# Substitutions in a minibinder against a DUF433 domain-containing protein

The target is a DUF433 domain-containing protein.

Target sequence: MITRSPDIRGGRPRIAGTGVTVRRIVGWYKMGLSPEEIAEEIGHLTLAQVYAALAYYHANRDEIEQDMAQEDEAAEQLEQSHGHSR

Starting binder: SRYLELILRSPRFERYVDIFFGNGSDYVREIERGKSPEEVERKLLSLAEKASSELIDKIIDVIEGVIRKSGLSSSDRRRAFSLSSKLQEIMHRR

All structures and outcomes here are computational predictions, and none has been confirmed by experiment.

## Trial 1: R15H, D61K and S82W

In the starting binder, Arg15 lies against the target's Leu78 and His82. Binder Asp61 forms salt bridges with target Arg23 and Arg24, close to Glu71, and binder Ser82 makes a backbone hydrogen bond to target Glu41.

With all three replaced, the modelled interface deteriorates, so the start remains the working design. The variant has no reliable placement, but lysine facing two arginines is a plausible source of repulsion.

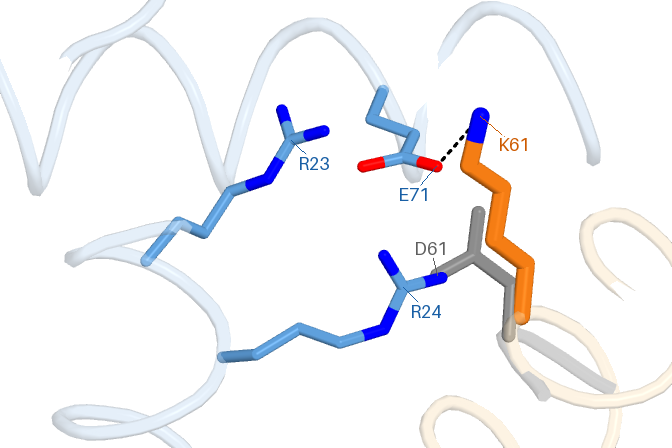
D61K beside target Arg23, Arg24 and Glu71, with the old side chain gray, the new one orange and target residues blue. These views use one predicted model apiece and draw its polar contacts as dashes; the text counts only contacts that most of the models share.

## Trial 2: R12L and F20Y

Binder Arg12 rests on target Ala75 and Glu79, pairing with the latter's charge, while binder Phe20 makes no consistent target contact.

This is a better predicted binder and becomes the working design. Leu12 gives up the salt bridge but keeps both neighbours and adds target Leu78; Tyr20 stays out of the interface. A nonpolar side chain probably suits this helical face, although the two substitutions are not tested apart.

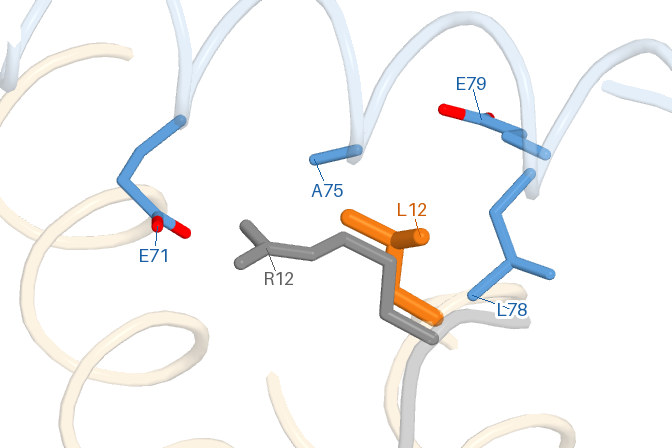
R12L with target Glu71, Ala75, Leu78 and Glu79.

## Trial 3: K58A, F81M and E89M

The binder's Lys58 pairs with target Glu71, its Phe81 sits against target Trp28, Met31 and Leu33, and its Glu89 hydrogen-bonds to target His44.

The modelled interface deteriorates sharply, and the variant is dropped. Its position is uncertain; removing two polar links and an aromatic ring together may leave too little to hold it.

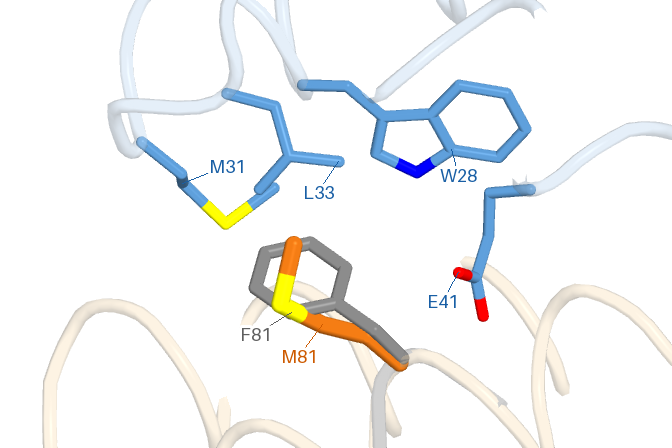
F81M overlaid on the earlier pose, with target Trp28, Met31, Leu33 and Glu41.

## Trial 4: L12W, R68L and F81R

Binder Leu12 contacts target Ala75, Leu78 and Glu79. The binder's Arg68 only grazes target Met31 and Asp72, and its Phe81 covers the patch around target Trp28.

The result is a much poorer predicted binder and is not kept. No dependable contacts emerge, though pressing a charge onto that nonpolar patch is likely to be costly.

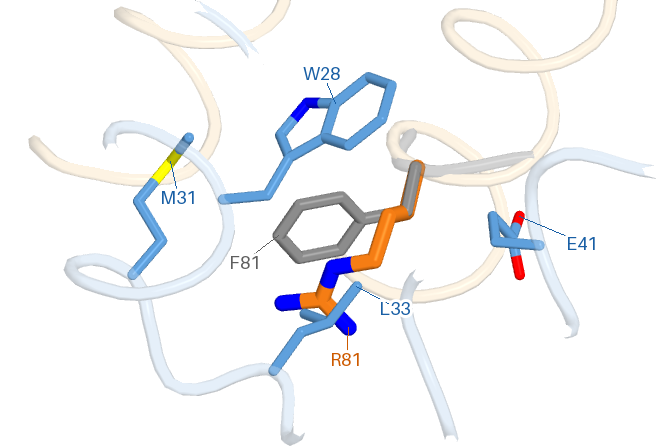
F81R superposed on the earlier pose, near target Trp28, Met31, Leu33 and Glu41.

## Trial 5: L12V

Valine shortens the binder side chain that spans target Ala75, Leu78 and Glu79.

The modelled interface is essentially unchanged, and leucine stays. Val12 retains only the Glu79 contact, suggesting that leucine's longer reach is dispensable.

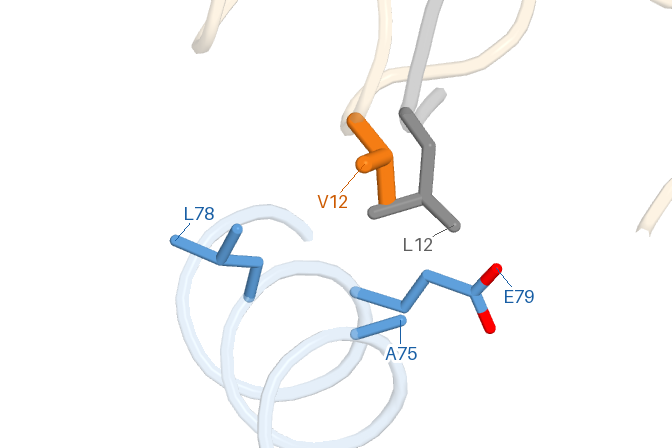
L12V facing target Ala75, Leu78 and Glu79.

## Trial 6: I67M and Q88K

Binder Ile67 leans on target Met31, and binder Gln88 on target Trp28.

Together the substitutions make a far poorer predicted binder, and neither is retained. The model cannot settle on an arrangement. The added charge or the longer methionine could disturb packing here, but their effects cannot be separated.

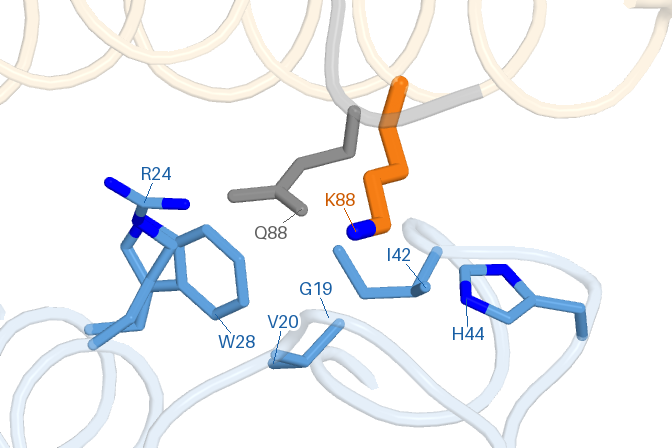
Q88K among target Gly19, Val20, Arg24, Trp28, Ile42 and His44.

## Trial 7: Y16A and R68A

Two binder side chains are trimmed to alanine: Tyr16, which meets target Leu78, and Arg68, which brushes target Met31 and Asp72.

A large deterioration of the modelled interface follows, so the working design stands. With no trustworthy pose, the cause is conjecture, but losing the tyrosine ring may weaken both the Leu78 contact and the binder's own packing.

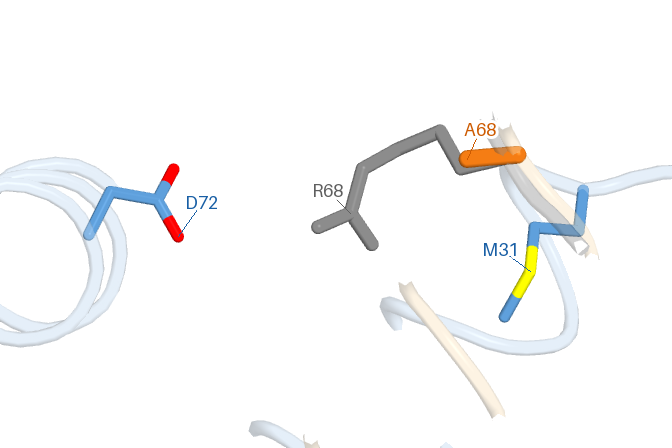
R68A laid onto the earlier pose, with target Met31 and Asp72.

## Trial 8: D57Q

Binder Asp57 holds target Arg24 through a salt bridge and a backbone hydrogen bond.

This substitution alone gives a much poorer predicted binder and is discarded. The variant cannot be placed with confidence. Glutamine is polar but neutral, so the likeliest loss is the charge pairing with Arg24, though its extra length may also matter.

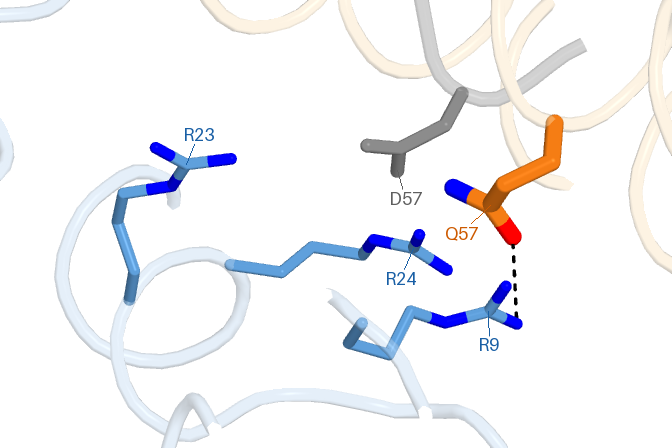
D57Q near target Arg9, Arg23 and Arg24.

## Trial 9: E14T, F81H and S82W

In the working design, neither Glu14 nor Ser82 keeps a regular target contact, whereas Phe81 engages the target's Trp28, Met31 and Leu33.

The modelled interface deteriorates severely, and all three substitutions are set aside. The geometry is unresolved. A smaller, more polar ring at binder position 81 is one suspect, and the bulky tryptophan next door is another.

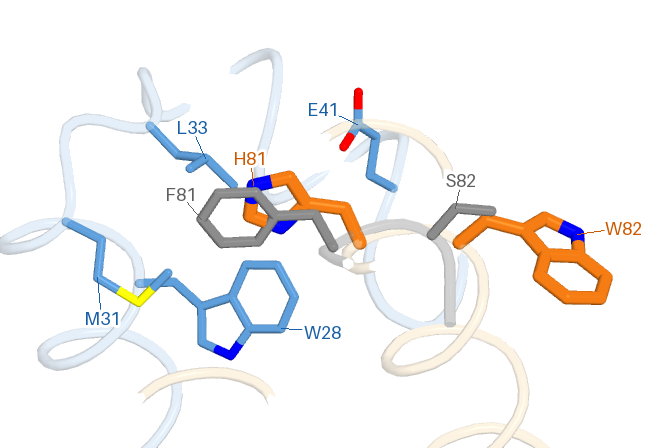
F81H and S82W with target Trp28, Met31, Leu33 and Glu41.

## Trial 10: K58R, I60R and E64K

The binder's Lys58 pairs with target Glu71, and its Ile60 lies along target Arg24. Binder Glu64 touches target Arg24, Trp28 and Met31, with a salt bridge to the first and a hydrogen bond to the second.

The variant is a far poorer predicted binder and goes no further. It docks in no definite way, plausibly because two new positive charges face Arg24.

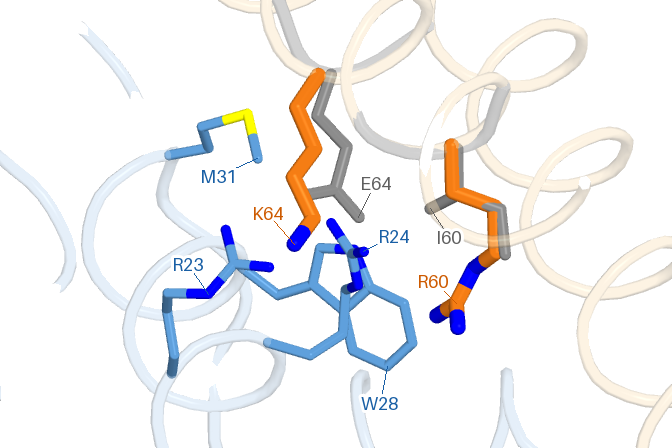
E64K and I60R overlaid on the earlier pose, with target Arg23, Arg24, Trp28 and Met31.

## Trial 11: F81R and Q88R

Binder Phe81 and Gln88 both contact target Trp28, with the phenylalanine also reaching target Met31 and Leu33.

With arginine at both positions the modelled interface deteriorates greatly, and the working design is unchanged. New contacts cannot be read reliably, but two charged groups would probably be poorly solvated against this surface.

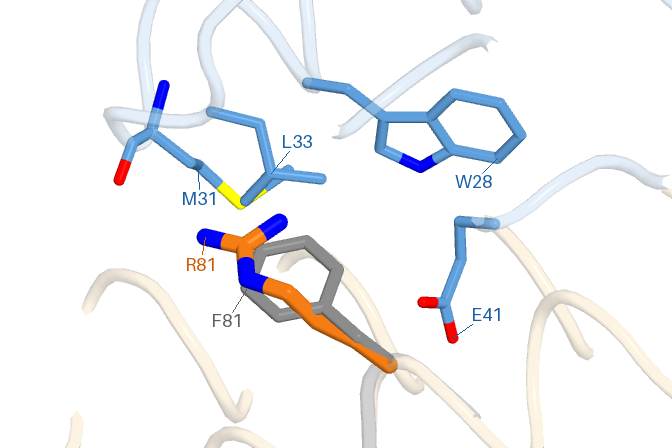
F81R placed on the earlier pose, beside target Trp28, Met31, Leu33 and Glu41.

## Trial 12: L12F, R68A and R77K

Binder Leu12 sits on target Ala75, Leu78 and Glu79. The binder's Arg68 skims target Met31 and Asp72, and its Arg77 hydrogen-bonds to that methionine's backbone.

A much poorer predicted binder results and is rejected. There is no credible pose to explain why. R68A is shared with trial 7, hinting that this arginine matters more than its light contacts imply, but neither trial isolates it.

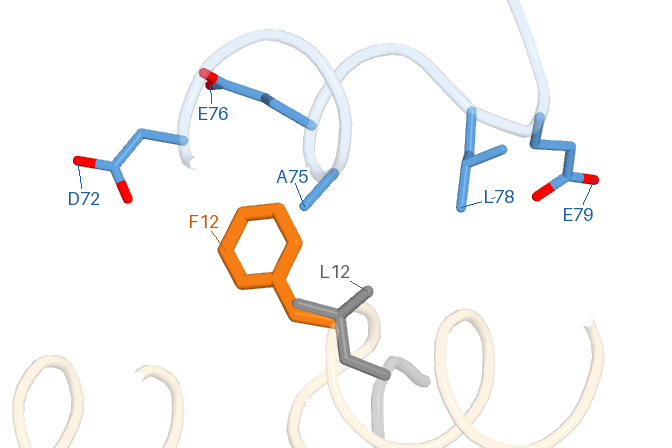
L12F with target Asp72, Ala75, Glu76, Leu78 and Glu79.

## Trial 13: I60M

Binder Ile60, which lies against target Arg24, becomes an unbranched methionine.

The modelled interface improves, and Met60 joins the working design. It still contacts Arg24. Elsewhere, binder Gln88 shifts from target Trp28 to Val20, and binder Glu64 loses its packing against Trp28. A flexible, uncharged chain may fit the arginine more comfortably, though the contacts do not clearly explain the gain.

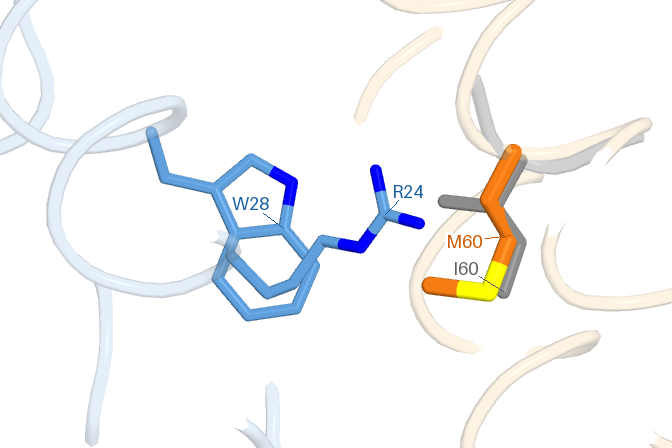
I60M beside target Arg24 and Trp28.

## Trial 14: R15H and E64F

Binder Arg15 contacts target Leu78 and His82. Binder Glu64 now touches target Met31 and Arg24, keeping its salt bridge to the latter.

This pair makes a far poorer predicted binder and is left behind. His15 keeps only Leu78, while Phe64 spreads over target Arg24, Gly27, Trp28 and Met31. Binder Arg68 and Lys69 gain salt bridges to target Asp72 and Glu79, and binder Arg77 loses its hydrogen bond. The added contacts evidently do not offset the losses, of which the Arg24 salt bridge may be the most serious.

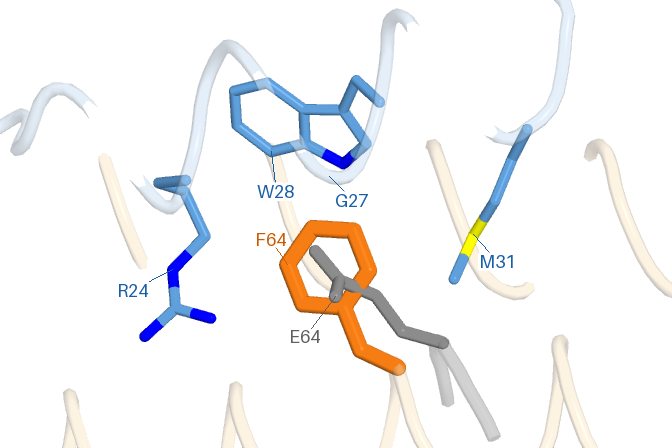
E64F against target Arg24, Gly27, Trp28 and Met31.

## Trial 15: R15Q

Glutamine replaces the binder arginine resting on target Leu78 and His82.

Predicted binding holds about level, and the working design keeps Arg15. Gln15 preserves both contacts, so the positive charge seems to contribute little.

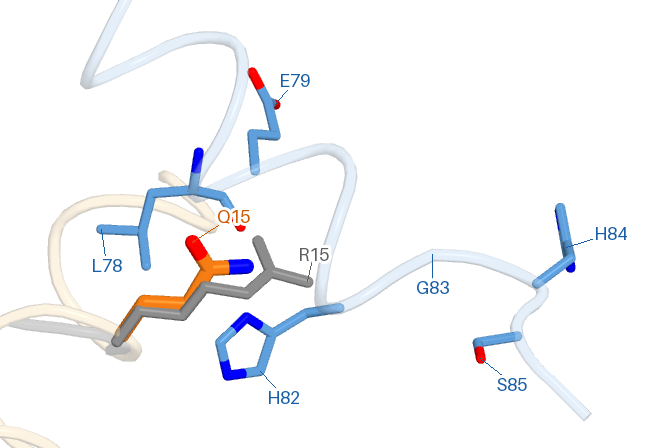
R15Q with target Leu78, Glu79, His82, Gly83, His84 and Ser85.

## Trial 16: P11H, R68H and F81I

The binder's Pro11 meets target Glu79, its Arg68 lightly touches target Met31 and Asp72, and its Phe81 covers target Trp28, Met31 and Leu33.

Here the modelled interface deteriorates steeply, and nothing carries forward. His11 keeps Glu79, His68 grazes target Lys30 and Met31, and Ile81 reaches only Leu33. Binder Glu89 also loses its hydrogen bonds to target Gly43 and His44. Isoleucine probably cannot span the patch as the aromatic ring does, though the other substitutions may contribute.

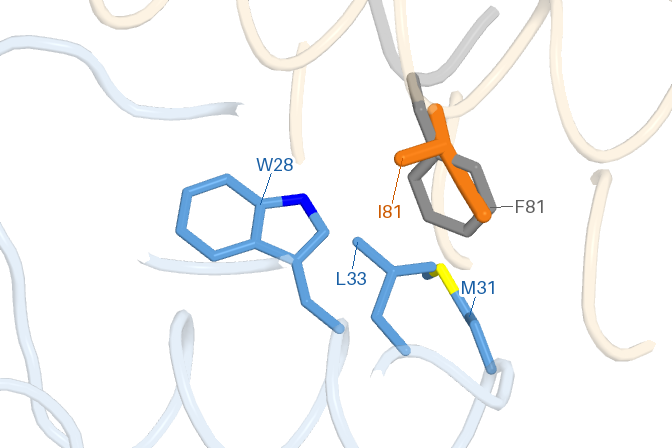
F81I near target Trp28, Met31 and Leu33.

## Trial 17: L12V, I67V and R77V

Three binder residues become valine: Leu12, on target Ala75, Leu78 and Glu79; Ile67, on target Met31; and Arg77, hydrogen-bonded to the Met31 backbone.

The combination is a better predicted binder and becomes the working design. Val12 keeps Ala75 and Glu79, Val67 adds target Trp28, and Val77 just brushes target Trp28, Met31 and Leu33. Binder Ile63 and Glu64 now pack against Trp28, and binder Arg68 pairs with target Asp72. Meanwhile, binder Phe81 loses Met31, and binder Ser85 its hydrogen bond to target Glu41. Since L12V alone is neutral in trial 5, the other two may be responsible, perhaps by letting the helices close around Trp28.

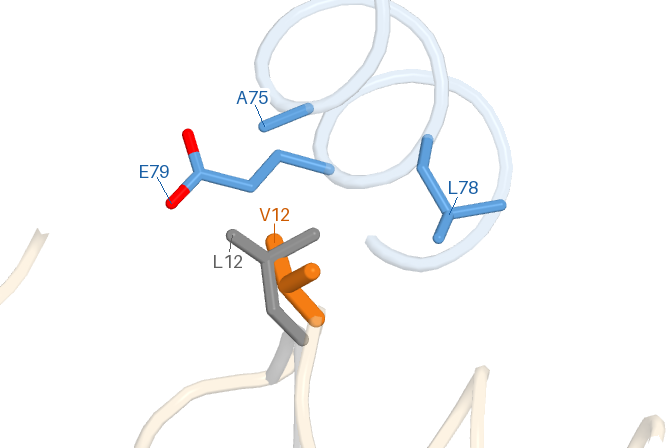
L12V beside target Ala75, Leu78 and Glu79.

## Trial 18: V12I and R78I

Binder Val12 contacts target Ala75 and Glu79. Binder Arg78 hydrogen-bonds to the target's Gly32 backbone, rests on its Leu33 and forms a salt bridge with its Glu37.

The modelled interface deteriorates, so neither substitution is adopted. Ile12 keeps valine's contacts, whereas Ile78 has no lasting hold on the target, making the arginine's removal the likelier cause.

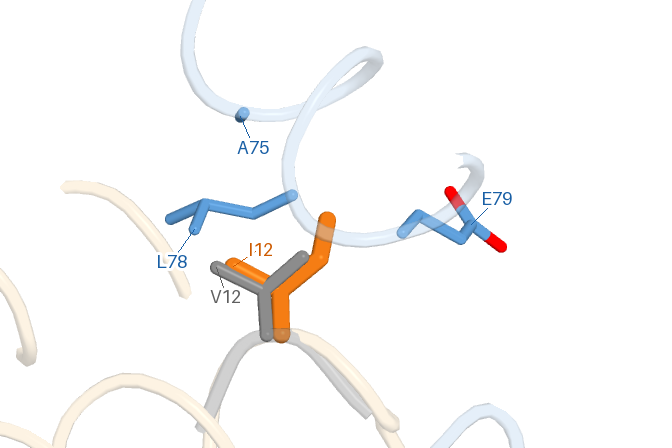
V12I with target Ala75, Leu78 and Glu79.

## What this target wants from a binder

The best design comes from trial 17. It carries R12V, F20Y, I60M, I67V and R77V relative to the start, and is a far better predicted binder with a confidently modelled interface.

Final binder: SRYLELILRSPVFERYVDIYFGNGSDYVREIERGKSPEEVERKLLSLAEKASSELIDKIMDVIEGVVRKSGLSSSDVRRAFSLSSKLQEIMHRR

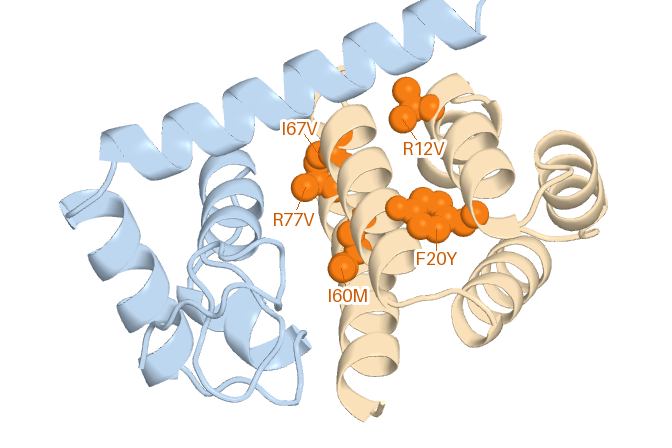
The final complex, with the target pale blue, the binder pale orange and side chains that differ from the start as orange spheres.

The predictions favor acidic binder residues at 57, 61 and 64 around the target's Arg23 and Arg24. The evidence is cleanest for Asp57, the only one changed alone. Beside them, methionine is preferred to isoleucine at 60.

Around the target's Trp28, Met31 and Leu33, they favor nonpolar packing from binder Ile63, Val67 and Phe81. Every variant lacking Phe81 fares much worse, although each carries other substitutions. Polar links border this patch in the model: binder Arg68 to target Asp72, binder Arg78 to target Gly32 and Glu37, and binder Glu89 to target Gly43 and His44.

Along the target helix bearing Ala75 and Leu78, the predictions favor a modest aliphatic residue at binder position 12, either leucine or valine, with Tyr16 retained and arginine or glutamine at 15.

With the caution that most come from combined substitutions, the predicted liabilities are positive charge facing the target's arginines or Trp28, large aromatics at binder position 12, and trading a salt bridge to target Arg24 for extra contact surface.